Sequence edits to a minibinder against DNA-deoxyinosine glycosylase

The target is DNA-deoxyinosine glycosylase from Solimonas sp. K1W22B-7.

Target sequence: MSMVQSFAPVADERSTILILGSMPGAASLREEQYYAHPRNQFWWLMGELIGAGPDLPYARRMALLRQHGIAMWDVLARCERPGSLDSSIVEESIVANDFGLFYRRHPKIWRVFFNGSKAQSSYQQYVMPLLDVSDAHIEYQRLPSTSPAHASRPAADKLEAWRAVIGK

Starting binder sequence: MLKGMSAEELIKKFAPEEYKEFLLENLKEVEEFLKNPTKIKVYKEFFAKLEEAGLDSFEVLVFLQKLAAKARNQ

Co-folded model of the target and the binder:
């Protein structure tokens, strides 16, 4: 049985936007850090957008996210993943994170960005049916995935799309 | 004035043109959604119809959740 569990959210009372992945990859689980794979573009993008680049210690990158009102989490809390790929996830084992409770604890969050289509589809399937009408104010946007598996899109195009995270 | 509007009236007034006709053609499902927006079975069945129609199912379901909130908070 190969249960994987996602991380605690990065958030505080300043959070106004939320960035969601689906479930951390193997490198991230091993390092116990968000987006730890060396070829994942997330931290390069955060470097360009808010100065939270890969040359900074992880704790400093976290502080910059919080300072800019950026929360970070994953859609899935836990699942059985016998292989190394998301395609091996046992559908019946999926438990999503409790976003209703999370949004009550972080009421300033009004915009949610999906890091790739898997995050969005997981949220649609496992989270949206459980949300209350009090969460209907939230606006959503899918962004091009930062995963190295989805490297076909030019980095400049990804950066332009990801500017939405800082209101641009 | 939004409170008490039928599902048909809400769709005609608020739905984007891209999927307004689809929603009007599936009015019973929209009515059920507006009554019980947290019912997962209704969600799954409606998702399948939206995907078969080639519509952006996420966008439509976000719209329907906003509509349900309007209908309740007016």
């Amino acid at each position: 049985m190969s249960m994987v569990q996602s991380f605690a959210p990065v958030a505080d009372e300043r959070s106004t936007i939320l960035i969601l992945g689906s479930m951390p990859g193997a490198a991230s689980l091993r390092e116990e850090q968000y987006y730890a794979h060396p070829r994942n573009q997330f931290w390069w993008l955060m470097g360009e957008l808010i100065g939270a680049g890969p040359d900074l210690p992880y704790a400093r990158r976290m502080a910059l996210l919080r300072q800019h009102g950026i929360a970070m989490w994953d859609v899935l809390a836990r699942c059985e993943r016998p292989g190394s790929l998301d395609s091996s996830i046992v559908e019946e084992s999926i438990v999503a994170n409790d976003f209703g409770l999370f949004y009550r604890r972080h009421p300033k969050i009004w915009r949610v960005f999906f890091n790739g289509s898997k995050a969005q589809s997981s949220y649609q399937q496992y989270v949206m049916p459980l949300l209350d009408v009090s969460d209907a104010h939230i606006e959503y946007q899918r962004l091009p995935s930062t995963s190295p598996a989805h490297a076909s899109r030019p980095a400049a195009d990804k950066l332009e799309a990801w500017r939405a995270v800082i209101g641009k | 004035m939004l409170k008490g509007m039928s599902a048909e009236e809400l769709i005609k007034k608020f739905a984007p043109e891209e999927y307004k006709e689809f929603l009007l053609e599936n009015l019973k499902e929209v009515e059920e959604f507006l009554k019980n927006p947290t019912k997962i079975k209704v969600y799954k069945e409606f998702f399948a119809k939206l995907e078969e129609a080639g519509l952006d199912s996420f966008e439509v379901l976000v719209f329907l959740q906003k509509l349900a909130a309007k209908a309740r908070n007016q």

All structures and outcomes here are computed predictions, not laboratory measurements.

Round 1. What happens on changing glutamine 65 to lysine, in the binder's fifth helix?

Result: The design is predicted to bind better, and the edit is kept. Gln65 hydrogen-bonds to the backbone of the target's Met128, and Lys65 bonds to that of Leu131 as well. Its longer, positively charged side chain probably suits the backbone oxygens where this target helix ends.

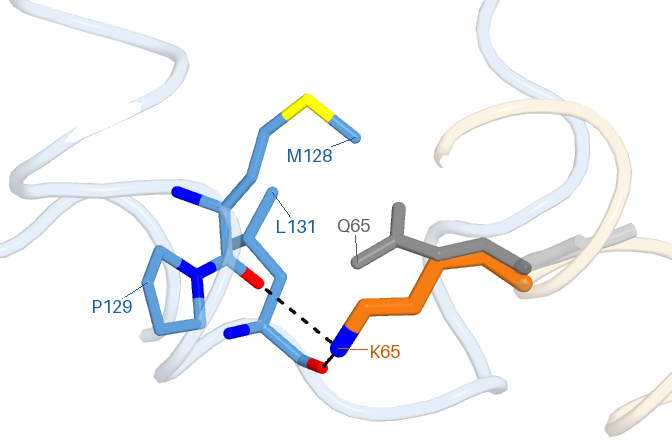
Glutamine 65 to lysine beside the target's Met128, Pro129 and Leu131, with the old side chain gray, the new one orange and target residues blue. Dashes in these pictures mark polar contacts in a single prediction; the description keeps to bonds found in a majority of the models.

Round 2. What follows from changing the binder's lysine 65 to asparagine?

Result: The modelled interface deteriorates, so lysine stays. Asn65 loses the backbone hydrogen bonds and only grazes the target's Met128 and Ala136. It can donate hydrogen bonds but is probably too short to reach.

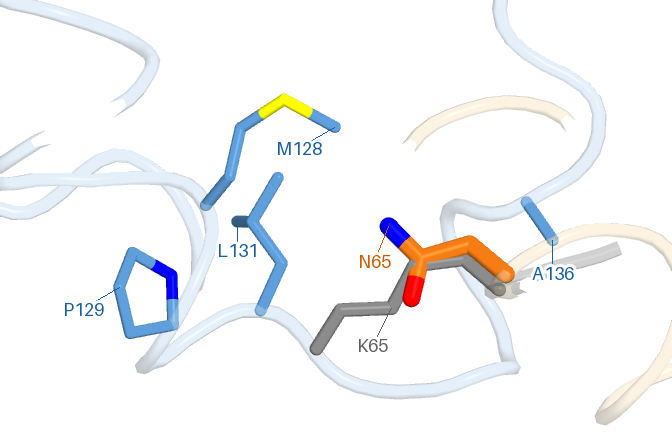
Lysine 65 to asparagine, with the target's Met128, Leu131 and Ala136.

Round 3. How does the binder fare with phenylalanine 47 to glutamine in its fourth helix, plus leucine 61 to tyrosine, lysine 66 to phenylalanine and alanine 69 to arginine in its fifth?

Result: It scores below the best design so far, and the set is dropped. Tyr61 gains contact with the target's Met128, and Arg69 with Val133 and Ala136. However, Gln47 hardly reaches the target's Gln124, and Phe66 cannot keep lysine's salt bridge to Glu139. Losing that charge pair may matter, but no edit is isolated.

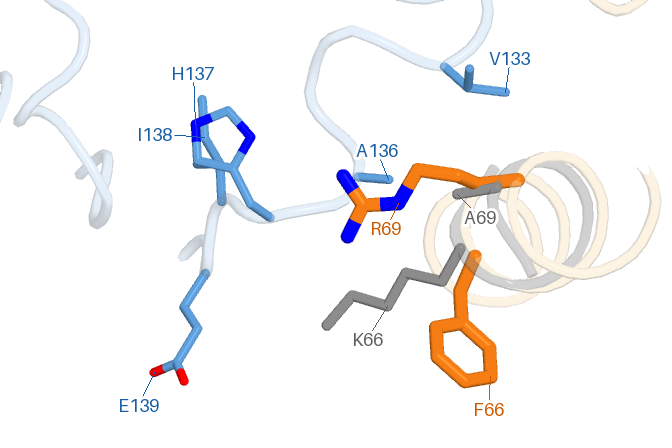
Alanine 69 to arginine and lysine 66 to phenylalanine, with the target's Val133, Ala136 and Glu139.

Round 4. What comes of phenylalanine 58 to alanine, in the binder's fifth helix?

Result: This is expected to be a much weaker binder, and it is discarded. Phe58 nestles among the target's Phe114, Gln120, Gln124, Met128 and Tyr140, whereas the alanine variant has no reliable placement on the target. The ring seems to anchor the binder in a largely hydrophobic pocket that a methyl group cannot fill.

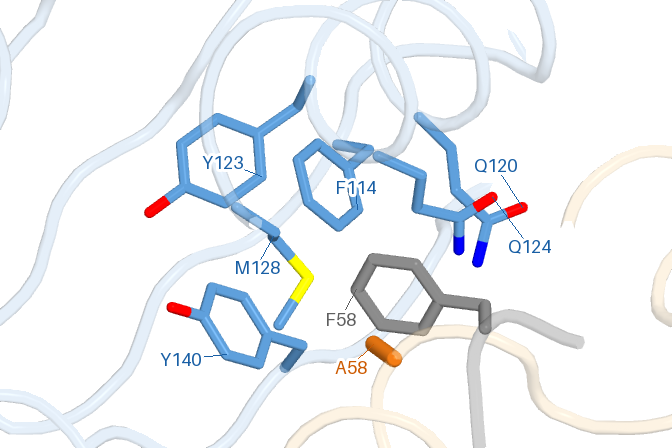
Phenylalanine 58 to alanine, with the target's Phe114, Gln124, Met128 and Tyr140.

Round 5. One turn along that helix, what is the effect of valine 62 to lysine?

Result: The edit is predicted to impair binding severely, so valine remains. Val62 rests against the target's Met128 and Tyr140, and with lysine the binder's position becomes uncertain. A long, charged side chain is probably hard to bury on this nonpolar surface.

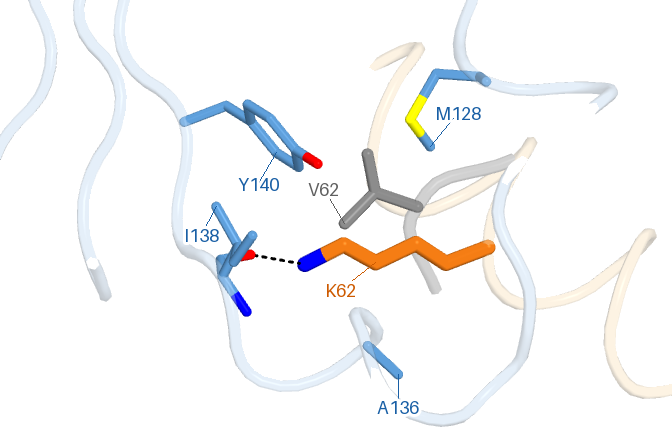
Valine 62 to lysine, with the target's Met128, Ile138 and Tyr140.

Round 6. What if the binder's edit is phenylalanine 58 to arginine?

Result: The variant scores far below the best design so far and is set aside. No dependable complex emerges. Arginine has bulk, but its charge likely clashes with the nonpolar character of the pocket around the target's Phe114 and Met128.

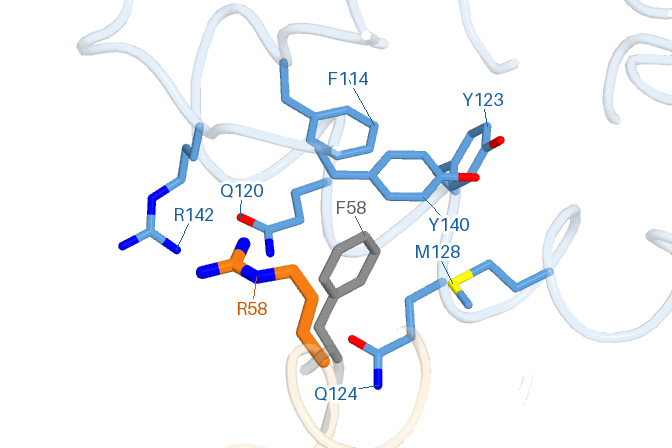
Phenylalanine 58 to arginine, laid onto the earlier design's pose, with the target's Phe114, Met128, Tyr140 and Arg142.

Round 7. What does alanine 68 to valine do in the binder's fifth helix?

Result: The design is predicted to bind worse, and alanine stays. Val68 leans on the target's Val133, which alanine only brushes, but the binder's Pro37 loses Val133 and its Ile40 loses Leu130. The extra bulk may displace these neighbours, outweighing new contacts from the binder's Phe58 and Leu61.

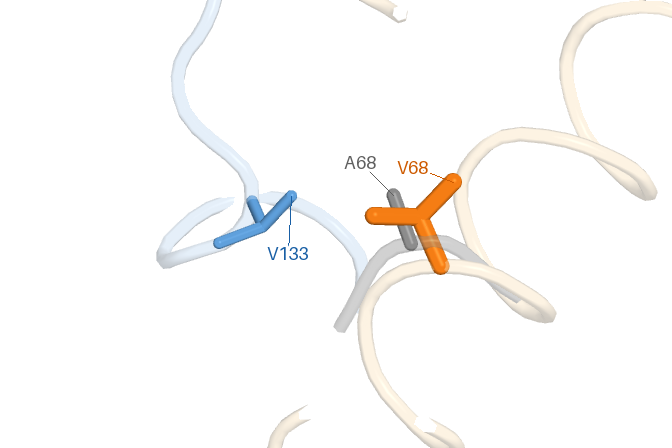
Alanine 68 to valine, with the target's Val133.

Round 8. How does the binder respond to phenylalanine 58 to histidine?

Result: The modelled interface deteriorates sharply, and the edit is dropped. The binder cannot be placed with confidence. Histidine is aromatic but smaller and more polar than phenylalanine, which suggests that a ring alone does not satisfy the pocket.

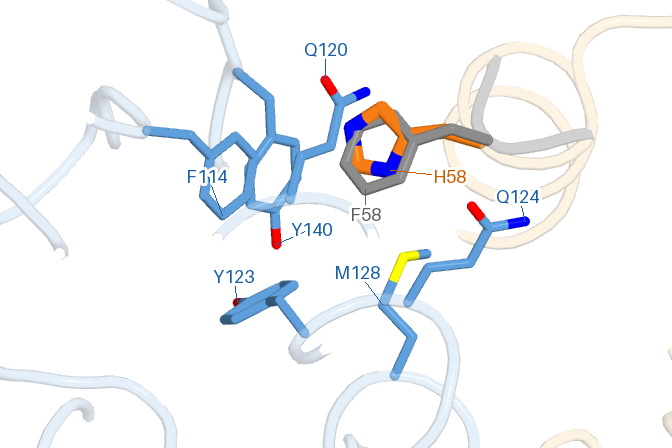
Phenylalanine 58 to histidine, laid onto the earlier design's pose, with the target's Phe114, Met128 and Tyr140.

Round 9. In the binder's fourth helix, what follows from isoleucine 40 to glutamine?

Result: Predicted binding is essentially unchanged, and isoleucine is retained. Gln40 only skims the target's Pro129 and Leu130, which Ile40 lies against, while the binder's Leu61 picks up contact with Gln124. Either the hydrophobic contact contributes little or the gain offsets its loss.

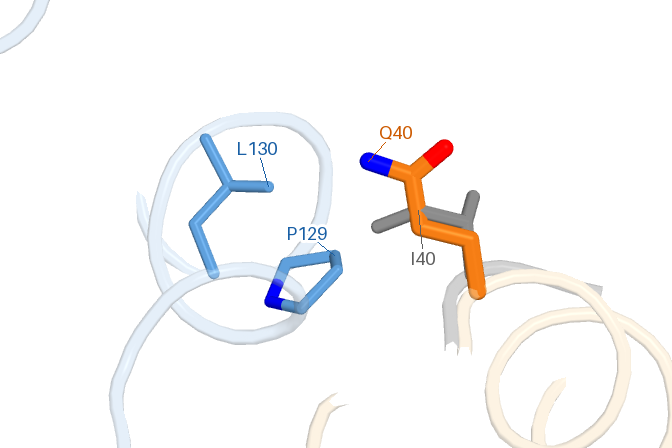
Isoleucine 40 to glutamine, with the target's Pro129 and Leu130.

Round 10. What happens when the binder combines phenylalanine 47 to histidine, phenylalanine 58 to methionine, lysine 66 to proline and alanine 68 to isoleucine?

Result: The combination is expected to be a far weaker binder, and none of it is kept. The binder shifts on the target, with Ile68 now meeting the target's Pro129. Met58 still occupies much of the pocket, but His47 scarcely contacts the target's Gln124, and Pro66 forfeits the salt bridge to Glu139. Proline may also distort the helix, though the blame cannot be assigned to one edit.

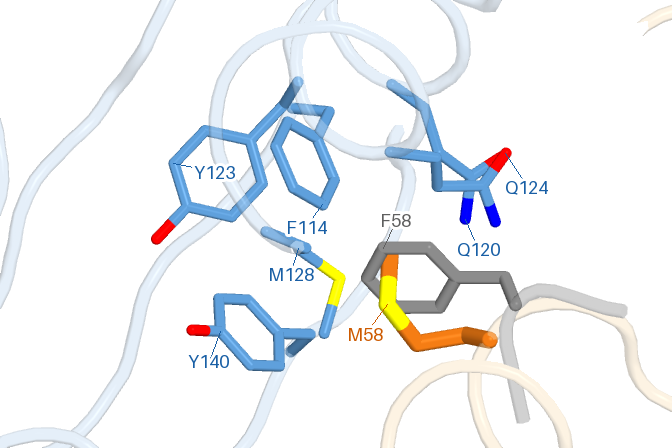
Phenylalanine 58 to methionine, with the target's Phe114, Gln124, Met128 and Tyr140.

Round 11. What is the effect of the binder's phenylalanine 47 to lysine?

Result: The edit is predicted to improve binding and is carried forward. Lys47 lies against the target's Gln124 just as phenylalanine does, and the binder's Tyr43 loses a hydrogen bond to that residue's backbone. The contacts do not explain the gain, but an aromatic ring appears unnecessary here.

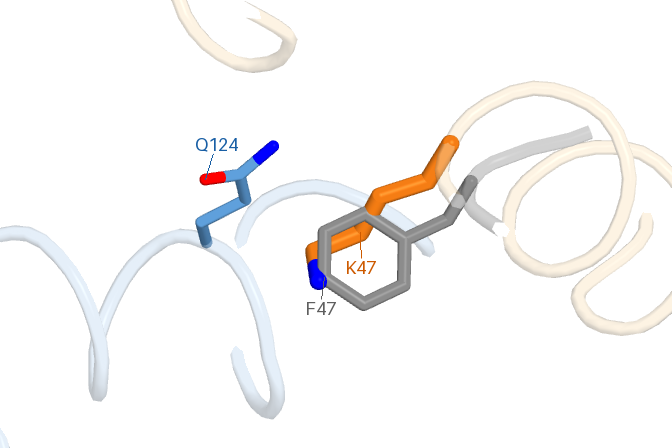
Phenylalanine 47 to lysine, with the target's Gln124.

Round 12. How does the binder fare with proline 37 to isoleucine in a loop, tyrosine 43 to phenylalanine in its fourth helix, lysine 47 to asparagine and lysine 65 to arginine?

Result: It scores above the best design so far, and all four edits are adopted. Ile37 keeps proline's contact with the target's Val133, while Phe43 stays against Met128 and Pro129 but leaves Gln124. Asn47 now hydrogen-bonds to the target's Gln124. At position 65, the bonds move from the target backbone at Met128 and Leu131 to Leu131 and Asp132. Better-matched polar groups may help, but the credit belongs to the set.

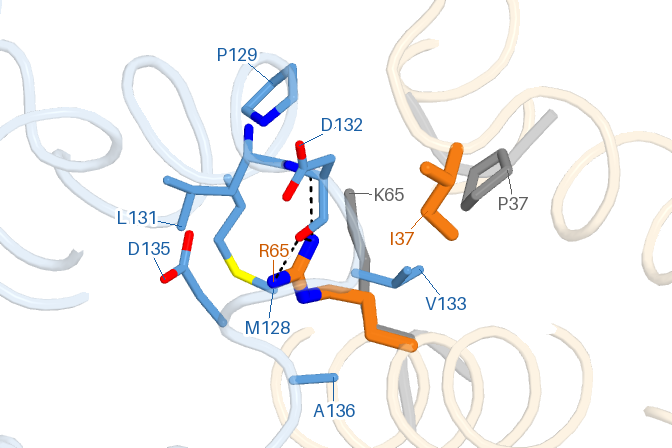
Lysine 65 to arginine and proline 37 to isoleucine, with the target's Met128, Leu131, Asp132 and Val133.

Round 13. What comes of serine 57 to valine, in the binder's fifth helix?

Result: Binding is predicted to be worse, so serine stays. Val57 touches the target's Gln124 but cannot replace serine's hydrogen bond to it. The binder's Asn47 loses its bond to Gln124 too, although the backbone of Phe58 gains one. This glutamine seems to prefer a polar partner at position 57.

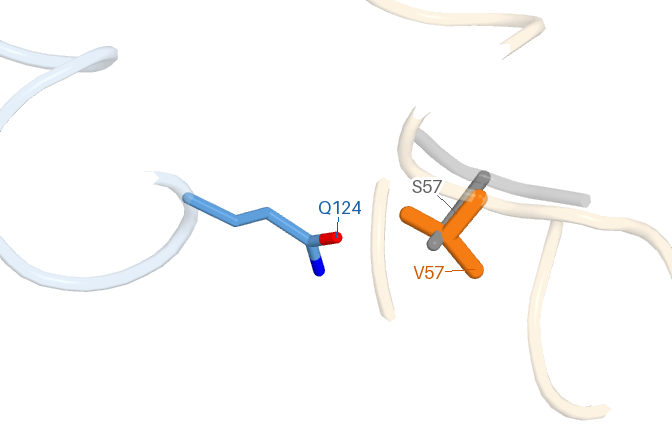
Serine 57 to valine, with the target's Gln124.

Round 14. What if the binder takes phenylalanine 43 to leucine, leucine 61 to tyrosine, arginine 65 to tyrosine and lysine 66 to histidine?

Result: The modelled interface deteriorates greatly, and the set is rejected. Leu43 largely withdraws from the target's Met128 and Pro129, Tyr61 loosens contact with Gln124, and His66 loses the salt bridge to Glu139. Tyr65 spreads over the target's Met128, Leu131 and Ala136 and keeps the backbone bond to Asp132, but not to Leu131. Any of these losses could contribute.

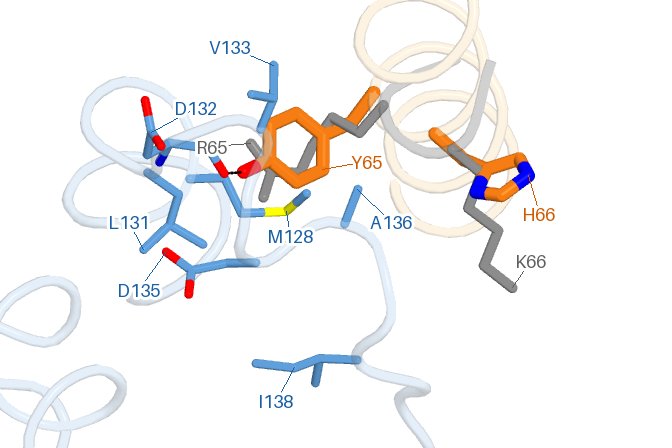
Arginine 65 to tyrosine and lysine 66 to histidine, with the target's Met128, Leu131, Asp132 and Ala136.

Round 15. What does the binder's phenylalanine 58 to serine do?

Result: It is predicted to impair binding heavily, and phenylalanine remains. The prediction settles on no trustworthy arrangement. Small and polar, serine offers neither the bulk nor the hydrophobic surface that the target's pocket appears to need.

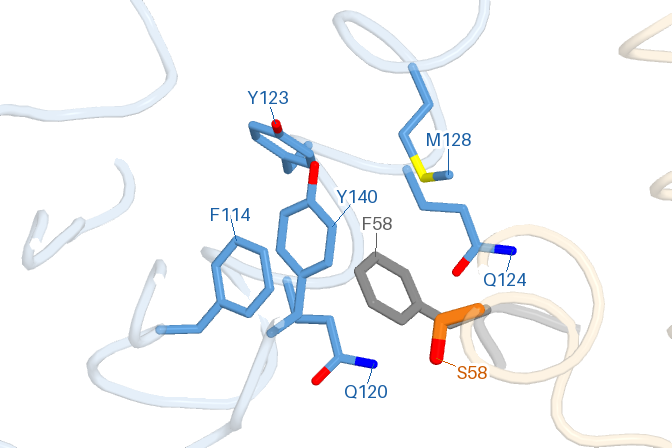
Phenylalanine 58 to serine, laid onto the earlier design's pose, with the target's Phe114, Met128 and Tyr140.

Round 16. What follows from isoleucine 37 to tyrosine in the binder's loop?

Result: The variant is expected to be a weaker binder, so isoleucine stays. Tyr37 preserves contact with the target's Val133 and adds a hydrogen bond to its backbone, but the binder's Arg65 loses its bond to Leu131. The larger ring may disturb arginine's fit along this target loop.

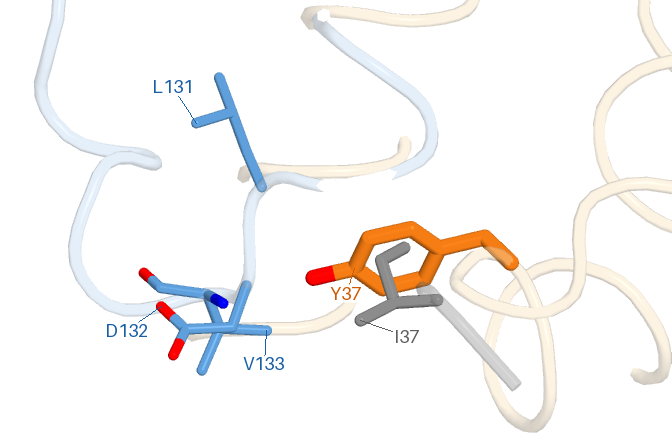
Isoleucine 37 to tyrosine, with the target's Leu131, Asp132 and Val133.

The best design overall comes from round 12. It differs from the start at Ile37, Phe43, Asn47 and Arg65, has a confidently modelled interface and is predicted to bind far better.

Final binder sequence: MLKGMSAEELIKKFAPEEYKEFLLENLKEVEEFLKNITKIKVFKEFNAKLEEAGLDSFEVLVFLRKLAAKARNQ

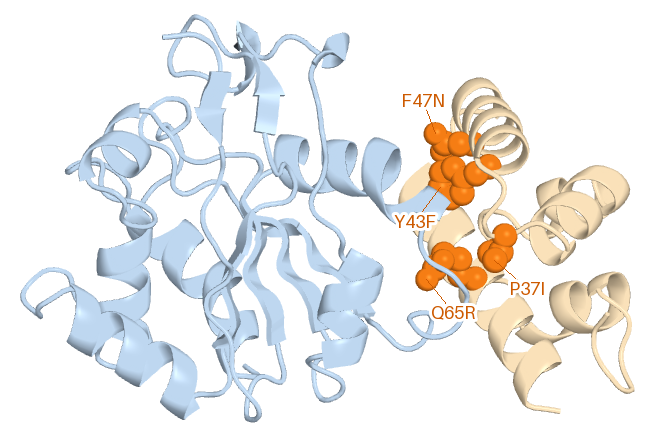
The whole final complex, with the target pale blue, the binder pale orange and side chains that differ from the start as orange spheres.

The predictions favor a hydrophobic centre on the binder: phenylalanine at 58, in the target's pocket around Phe114, Met128 and Tyr140, with valine at 62 beside it. Around this they favor a long, positive hydrogen-bond donor at 65 for the target backbone near Leu131, and serine at 57 for the target's Gln124. Position 47 does well with lysine or, in combination, asparagine. Binder Ile37, Phe43 and the salt bridge from Lys66 to the target's Glu139 also feature, though their support comes mainly from combined edits, while position 40 tolerates glutamine. The changes to avoid are small, polar or charged residues at 58, lysine at 62, a short side chain at 65, valine at 57, and extra bulk at 37 or 68 that gains a contact at a neighbour's expense.